# Fitting a helical minibinder to DNA polymerase III subunit chi

A surface that mixes aromatic rings and prolines with polar side chains and exposed loop backbone poses a chemical problem: a binder must cover the greasy parts while compensating polar groups for the water they lose. This site on DNA polymerase III subunit chi set that problem for an 80-residue minibinder.

Target sequence: MSLATEIAFYHLTKWPLERALPKLLERALAQNLKVVVRVPDTSRLTALNQTLWTYDPGSFLPHGDAGDGNSKHQPVYLTTGSEVPNEATLLILTDGTDSDDIGRFTRCFDIFEGDERSVVNAEKRWALRSAAGYSQTYWQQAVDGRWEKMSKV

Starting binder: NDLREFVERLAKQAAKYIVENGKDEYIEVNIERAERIIEFILRLLGADADKKELARVAKRALRKYARKYRKIVARERRRQ

Structure prediction before any mutation:
């Protein structure tokens, strides 16, 4: 039995999450996707929420968290929990967030940093999701900042 | 109207964080792009609303809240 959700692992080798996430969100919104971003703690959530307003003068990423209100209308909803108030079809997981509900989305991005612990933990998630039957791809940043699809063994 | 309220809150938050982080020049970029931004939001939400009216709401809110947060930043600099 195959699972419908497509999972993409995004390995941050050159840029921190704060540089990479806005660009991935720009692409998702350009494809008319609504997004929920799961973040491990409130401090991280606050920092990312602010960064998304200030990273680029020529860009506008409408987004919010529970405290910002109007959660149903937010095309990008940031949370430390598991709620999906905006009917998002794209789930973005950042470092260590729970994955029990991945199958409820059409796509999932698993974004992880390049430190040894994060890589080992991502390998465990890959193995578990592969055994569960998910379709998975692996992306790594090239020197020029573009994402390259890689072969995963 | 829920959508008008949403647009106003987004503009307030954008103005707050842009000005507080020393990126004040971004306010005019967002004002100049307001109609394109509203068109984008309406497309993402699948909503049918008056784009020009919502853009006016966004512009007014950006100007209003940018002025507010500029004053707050100026007061804080005088204390330093």
């Amino acid at each position: 039995m195959s699972l419908a959700t497509e999972i993409a692992f995004y390995h941050l080798t050159k840029w921190p999450l704060e540089r990479a996430l806005p660009k991935l969100l720009e692409r998702a919104l350009a494809q008319n996707l609504k997004v929920v971003v799961r973040v491990p703690d409130t401090s991280r959530l606050t920092a990312l929420n602010q960064t998304l307003w200030t990273y680029d003068p020529g860009s506008f990423l409408p987004h919010g968290d529970a405290g910002d209100g109007n959660s149903k209308h937010q095309p990008v909803y940031l949370t430390t929990g598991s709620e999906v108030p905006n009917e998002a079809t794209l789930l973005i997981l950042t470092d260590g967030t729970d994955s029990d509900d991945i199958g409820r989305f059409t796509r999932c991005f698993d974004i992880f940093e390049g430190d040894e612990r994060s890589v080992v933990n991502a390998e465990k998630r890959w193995a578990l999701r592969s055994a569960a039957g998910y379709s998975q791809t692996y992306w790594q940043q090239a020197v020029d900042g573009r994402w390259e699809k890689m072969s995963k063994v | 109207n829920d959508l008008r309220e949403f647009v106003e809150r987004l503009a307030k938050q954008a103005a707050k964080y842009i000005v507080e982080n020393g990126k004040d020049e971004y306010i005019e970029v967002n004002i100049e792009r307001a109609e394109r931004i509203i068109e984008f939001i309406l497309r993402l939400l699948g909503a049918d609303a008056d784009k020009k009216e919502l853009a006016r709401v966004a512009k007014r809110a950006l100007r209003k809240y940018a002025r507010k947060y500029r004053k707050i930043v100026a007061r804080e600099r005088r204390r330093q």

All structures and interface outcomes here were predicted by computation, not measured. Each variant was made from and compared with the reference, the best design so far, and its mutations were kept only where stated.

## Phe40 to Tyr

Changing binder Phe40 to Tyr was predicted to be neutral. Phenylalanine on helix 2 had rested against target Leu29 and Pro62, whereas tyrosine made no lasting contact. The contacts did not explain why that loss was tolerated.

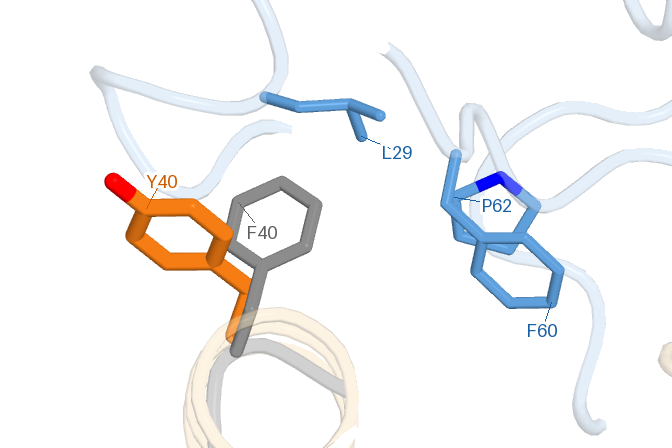
Phe40 to Tyr, with the old side chain gray, the new one orange, and target Leu29, Phe60 and Pro62 blue. The close-ups each come from a single predicted structure, whose polar contacts are dashed; the text goes by what most predictions agree on, which may be fewer bonds.

## Leu10 to Ala

Computed binding fell sharply with Leu10 to Ala. Leucine on helix 1 had touched target Trp53 and Pro62, and the variant could not be placed reliably. A methyl group probably left too much of this space empty.

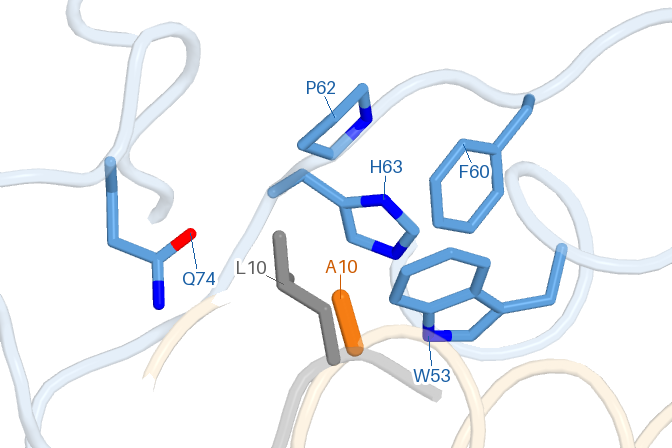
Leu10 to Ala near target Trp53, Pro62 and Gln74.

## Asp2 to Asn and Arg9 to Gln

Together, Asp2 to Asn and Arg9 to Gln were predicted to be strongly deleterious. Binder Asp2 had only grazed target Asn70 and His73, while Arg9 had hydrogen-bonded to target Asn70 and the Asp68 backbone. No dependable binding arrangement emerged, and neither mutation could be blamed alone.

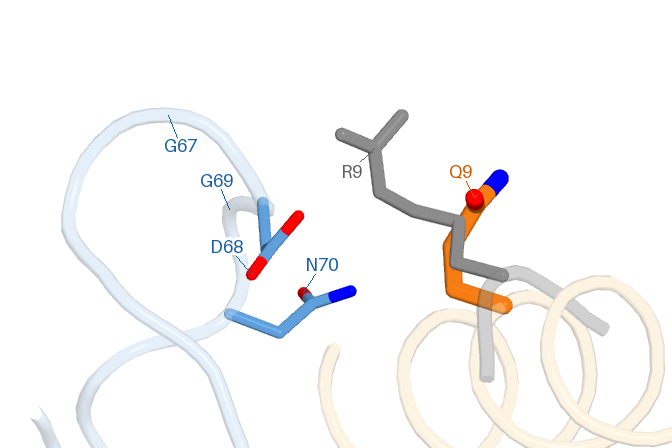
Arg9 to Gln beside target residues Gly67 through Asn70.

## Arg33 to Ser

Arg33 to Ser left computed binding about level. Arginine had lain against target Gly58 and hydrogen-bonded to its backbone; serine held no steady contact. That bond may have offered little advantage over bonding to water.

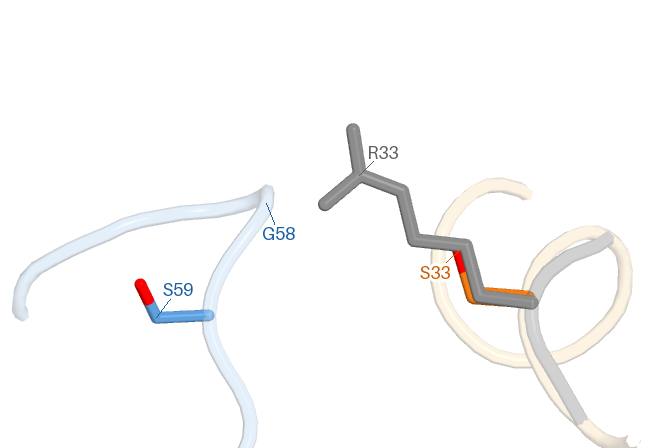
Arg33 to Ser near target Gly58 and Ser59.

## Asp2 to Glu

The Asp2 to Glu variant was predicted to bind about as well as the reference. Where aspartate had brushed target Asn70 and His73, the longer glutamate formed a salt bridge with target Lys72. Charge pairs near a helix end often stay hydrated, which may have limited its value.

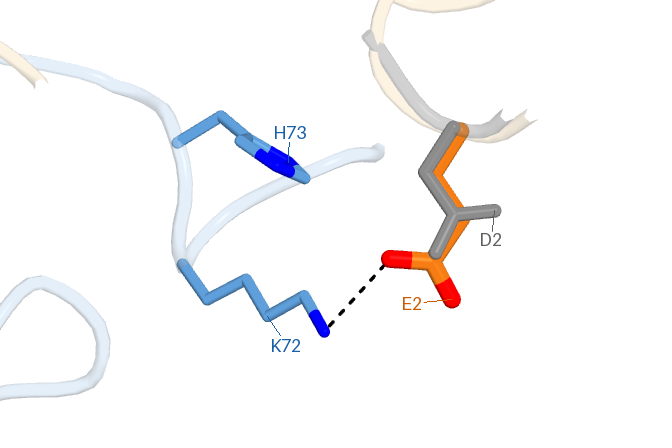
Asp2 to Glu with target Lys72 and His73.

## Leu44 to Lys

Leu44 to Lys lowered computed binding. Leucine had nestled against target Leu29, Asn32 and Pro75, and the variant's placement was uncertain. A charge probably suited this partly nonpolar patch poorly.

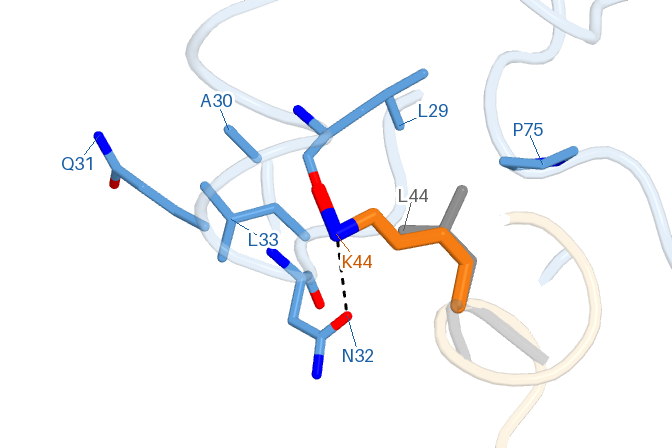
Leu44 to Lys near target Leu29, Asn32 and Pro75.

## Leu10 to Ile and Gln13 to Lys

With Leu10 to Ile and Gln13 to Lys, the binder was predicted to bind far worse. Both original residues had touched target Trp53, and Gln13 had hydrogen-bonded to target Asp68. No convincing complex formed in the model, which could have reflected isoleucine's branching, lysine's charge or both.

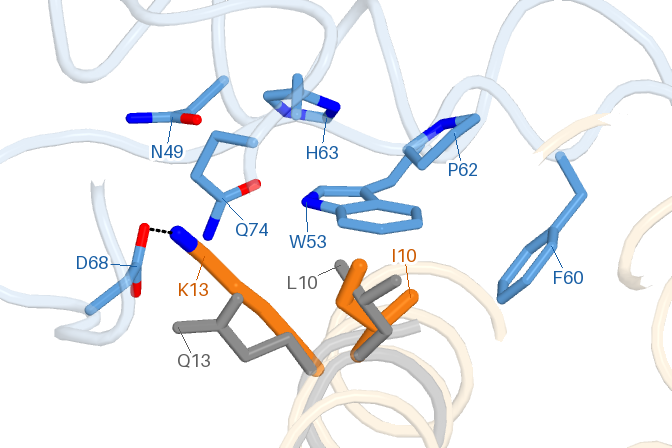
Leu10 to Ile and Gln13 to Lys around target Trp53, Pro62 and Asp68.

## Leu10 to Gln

Leu10 to Gln was predicted to be beneficial, and this variant became the reference. Glutamine gave up target Pro62 but stayed against Trp53, adding hydrogen bonds to target Gln74 and the His63 backbone. Unlike alanine, it apparently filled the space, and its amide could satisfy polar groups that leucine could not.

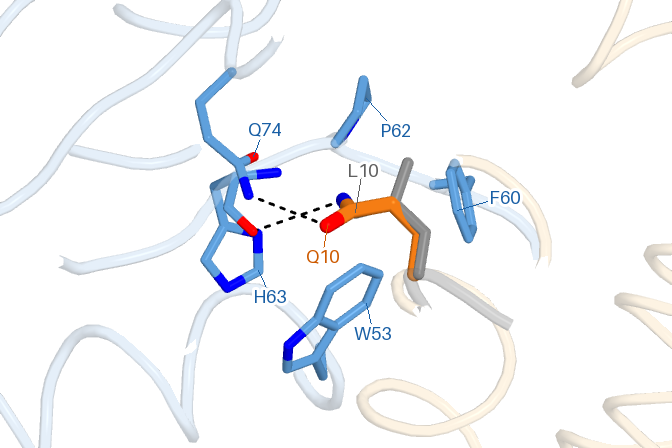
Leu10 to Gln with target Trp53, His63 and Gln74.

## Phe40 to Tyr again

On this reference, Phe40 to Tyr sent computed binding down. Both rings touched target Leu29, so the contacts offered no explanation. The earlier neutral result suggested that tolerance of the hydroxyl depended on the surrounding interface.

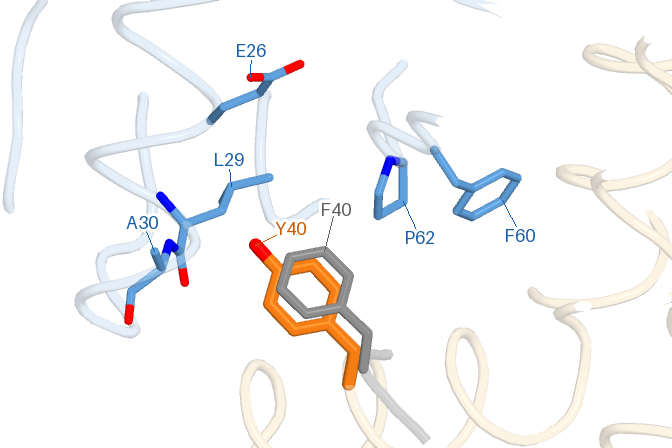
Phe40 to Tyr near target Glu26, Leu29 and Pro62.

## Asn30 to Leu

Computed binding hardly moved with Asn30 to Leu. Asparagine had skimmed target Pro57 and Phe60, while leucine settled against Phe60. Extra nonpolar contact from this position seemed to add little.

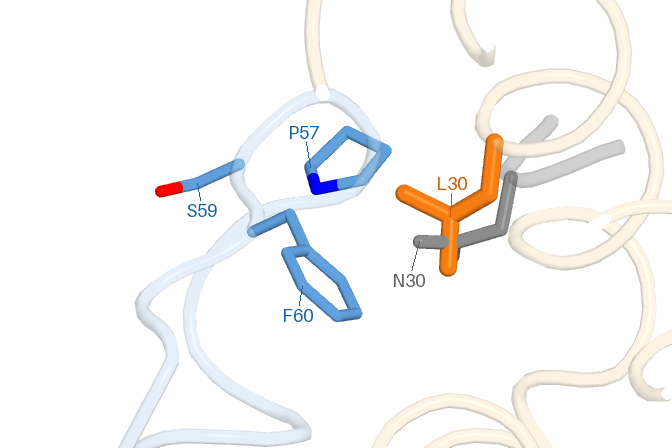
Asn30 to Leu beside target Pro57, Ser59 and Phe60.

## Tyr17 to Val and Leu44 to Lys

Combining Tyr17 to Val with Leu44 to Lys was predicted to be deleterious. Valine kept tyrosine's contacts with target Gln50 and Trp53. Lysine retained target Leu29 and Pro75, reached Lys34, and hydrogen-bonded to the backbone of Asn32 and Leu33. Elsewhere, binder Gln10, Ala14 and Asn30 gained contact with target Phe60, while Gln13 lost its bond to target Asp68 and Asn21 parted from target Gln50. The new contacts did not ensure improvement; lysine was a plausible culprit, given its earlier result, but was not isolated here.

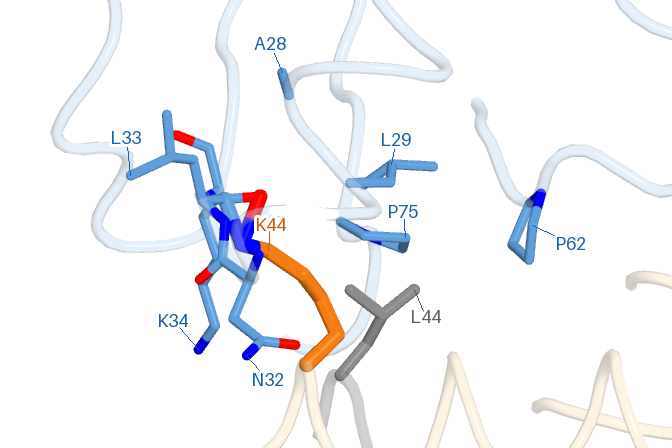
Leu44 to Lys among target Leu29, Asn32, Leu33, Lys34 and Pro75.

## Gln13 to Lys

On its own, Gln13 to Lys caused a large drop in computed binding. Glutamine had leaned on target Trp53 and hydrogen-bonded to Asp68, whereas the variant had no trustworthy placement. Despite the nearby acid, a charged group may have been too costly to accommodate beside the tryptophan.

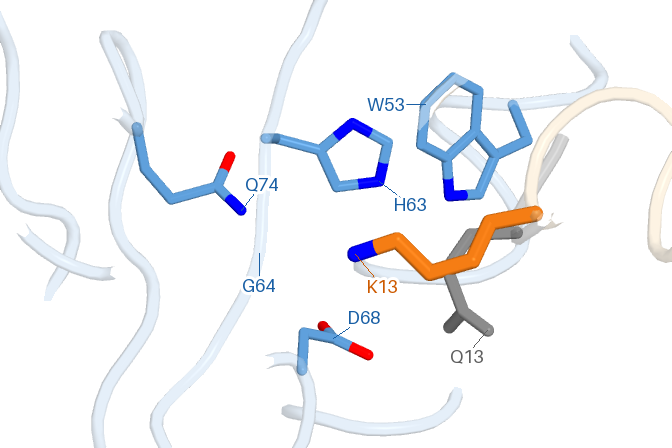
Gln13 to Lys near target Trp53, His63 and Asp68.

## Phe6 to His and Asn30 to Val

The variant carrying Phe6 to His and Asn30 to Val was predicted to bind worse. Histidine kept target Asn70 and His73 but lost Gln74, while valine made firmer contact with target Phe60. The smaller, more polar ring may have been responsible, though the effects were not separated.

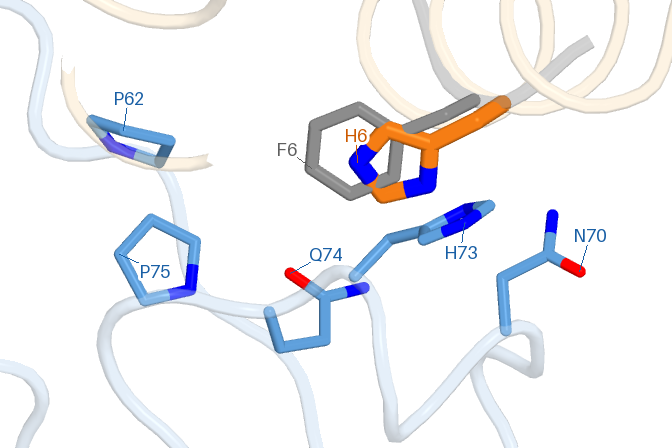
Phe6 to His with target Asn70, His73 and Gln74.

## Tyr17 to Ala

Computed binding rose greatly with Tyr17 to Ala, which was carried forward. Alanine still touched target Trp53 but no longer Gln50. Binder Phe40 regained target Pro62, although Gln13 lost its hydrogen bond to target Asp68 and Asn21 lost contact with target Gln50. Removing the bulky ring may have let the helices seat better.

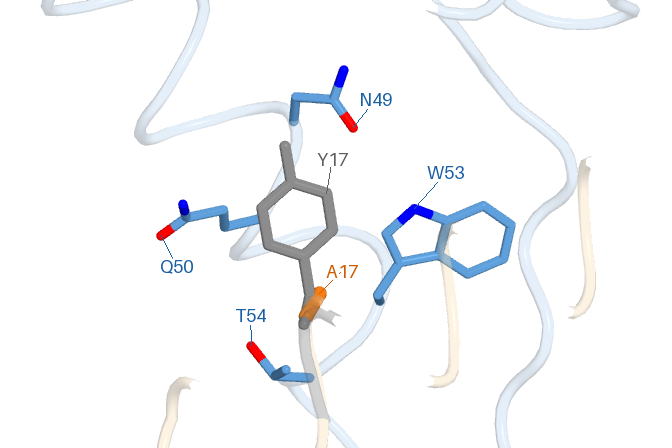
Tyr17 to Ala beside target Gln50, Trp53 and Thr54.

## Ala14 to Leu

Ala14 to Leu was predicted to be deleterious. Leucine kept alanine's contact with target Trp53 and added Phe60, and binder Leu44 reached target Asn32, but binder Phe40 lost target Pro62. The added bulk possibly shifted the binder out of its better fit.

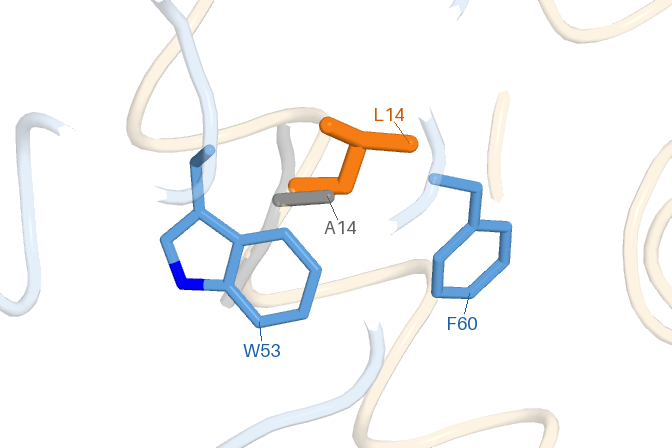
Ala14 to Leu with target Trp53 and Phe60.

## Arg9 to Asn and Ala58 to Leu

Arg9 to Asn with Ala58 to Leu raised computed binding, and both were kept. Asparagine preserved the hydrogen bond to target Asn70 but not that to the Asp68 backbone. From helix 3, where alanine had made no lasting contact, leucine reached target Phe60, which binder Ala14 now touched too. Better coverage of that ring may have helped, but neither mutation was tested alone.

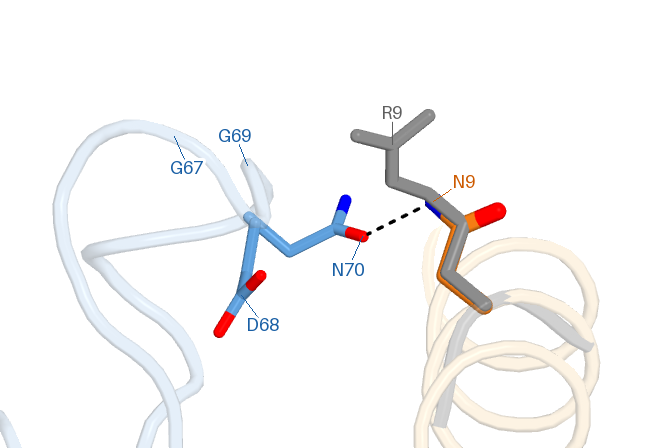
Arg9 to Asn beside target Asp68 and Asn70.

## What the target favored

The best design carried Arg9 to Asn, Leu10 to Gln, Tyr17 to Ala and Ala58 to Leu. It was predicted to bind far better than the start, with a confidently modelled interface.

Final binder: NDLREFVENQAKQAAKAIVENGKDEYIEVNIERAERIIEFILRLLGADADKKELARVLKRALRKYARKYRKIVARERRRQ

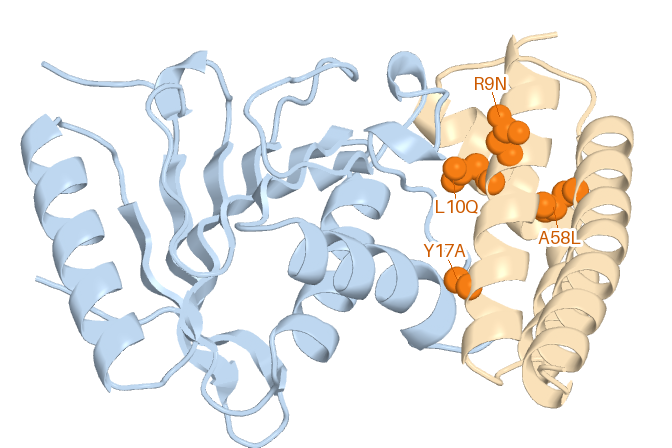
The final complex, with the target pale blue, the binder pale orange and side chains that differ from the start as orange spheres.

The predictions favored a close fit of helix 1 around target Trp53: glutamine at binder position 10 to combine packing with hydrogen bonding, neutral glutamine at 13, and small alanines at 14 and 17. Nearby, the best design kept phenylalanine at 6 and a hydrogen-bonding partner for target Asn70 at 9.

On helix 2, they favored nonpolar Phe40 and Leu44 over target Leu29, Pro62 and Pro75. Binder Ile37 and Leu58 covered target Phe60, and Tyr26 met the target around Pro57, though their individual worth went untested. Positions 2, 30 and 33 tolerated the single mutations tried.

The predictions argued against alanine at binder position 10, lysine at 13 or 44, bulk at 14 or 17, and tyrosine at 40 alongside Gln10.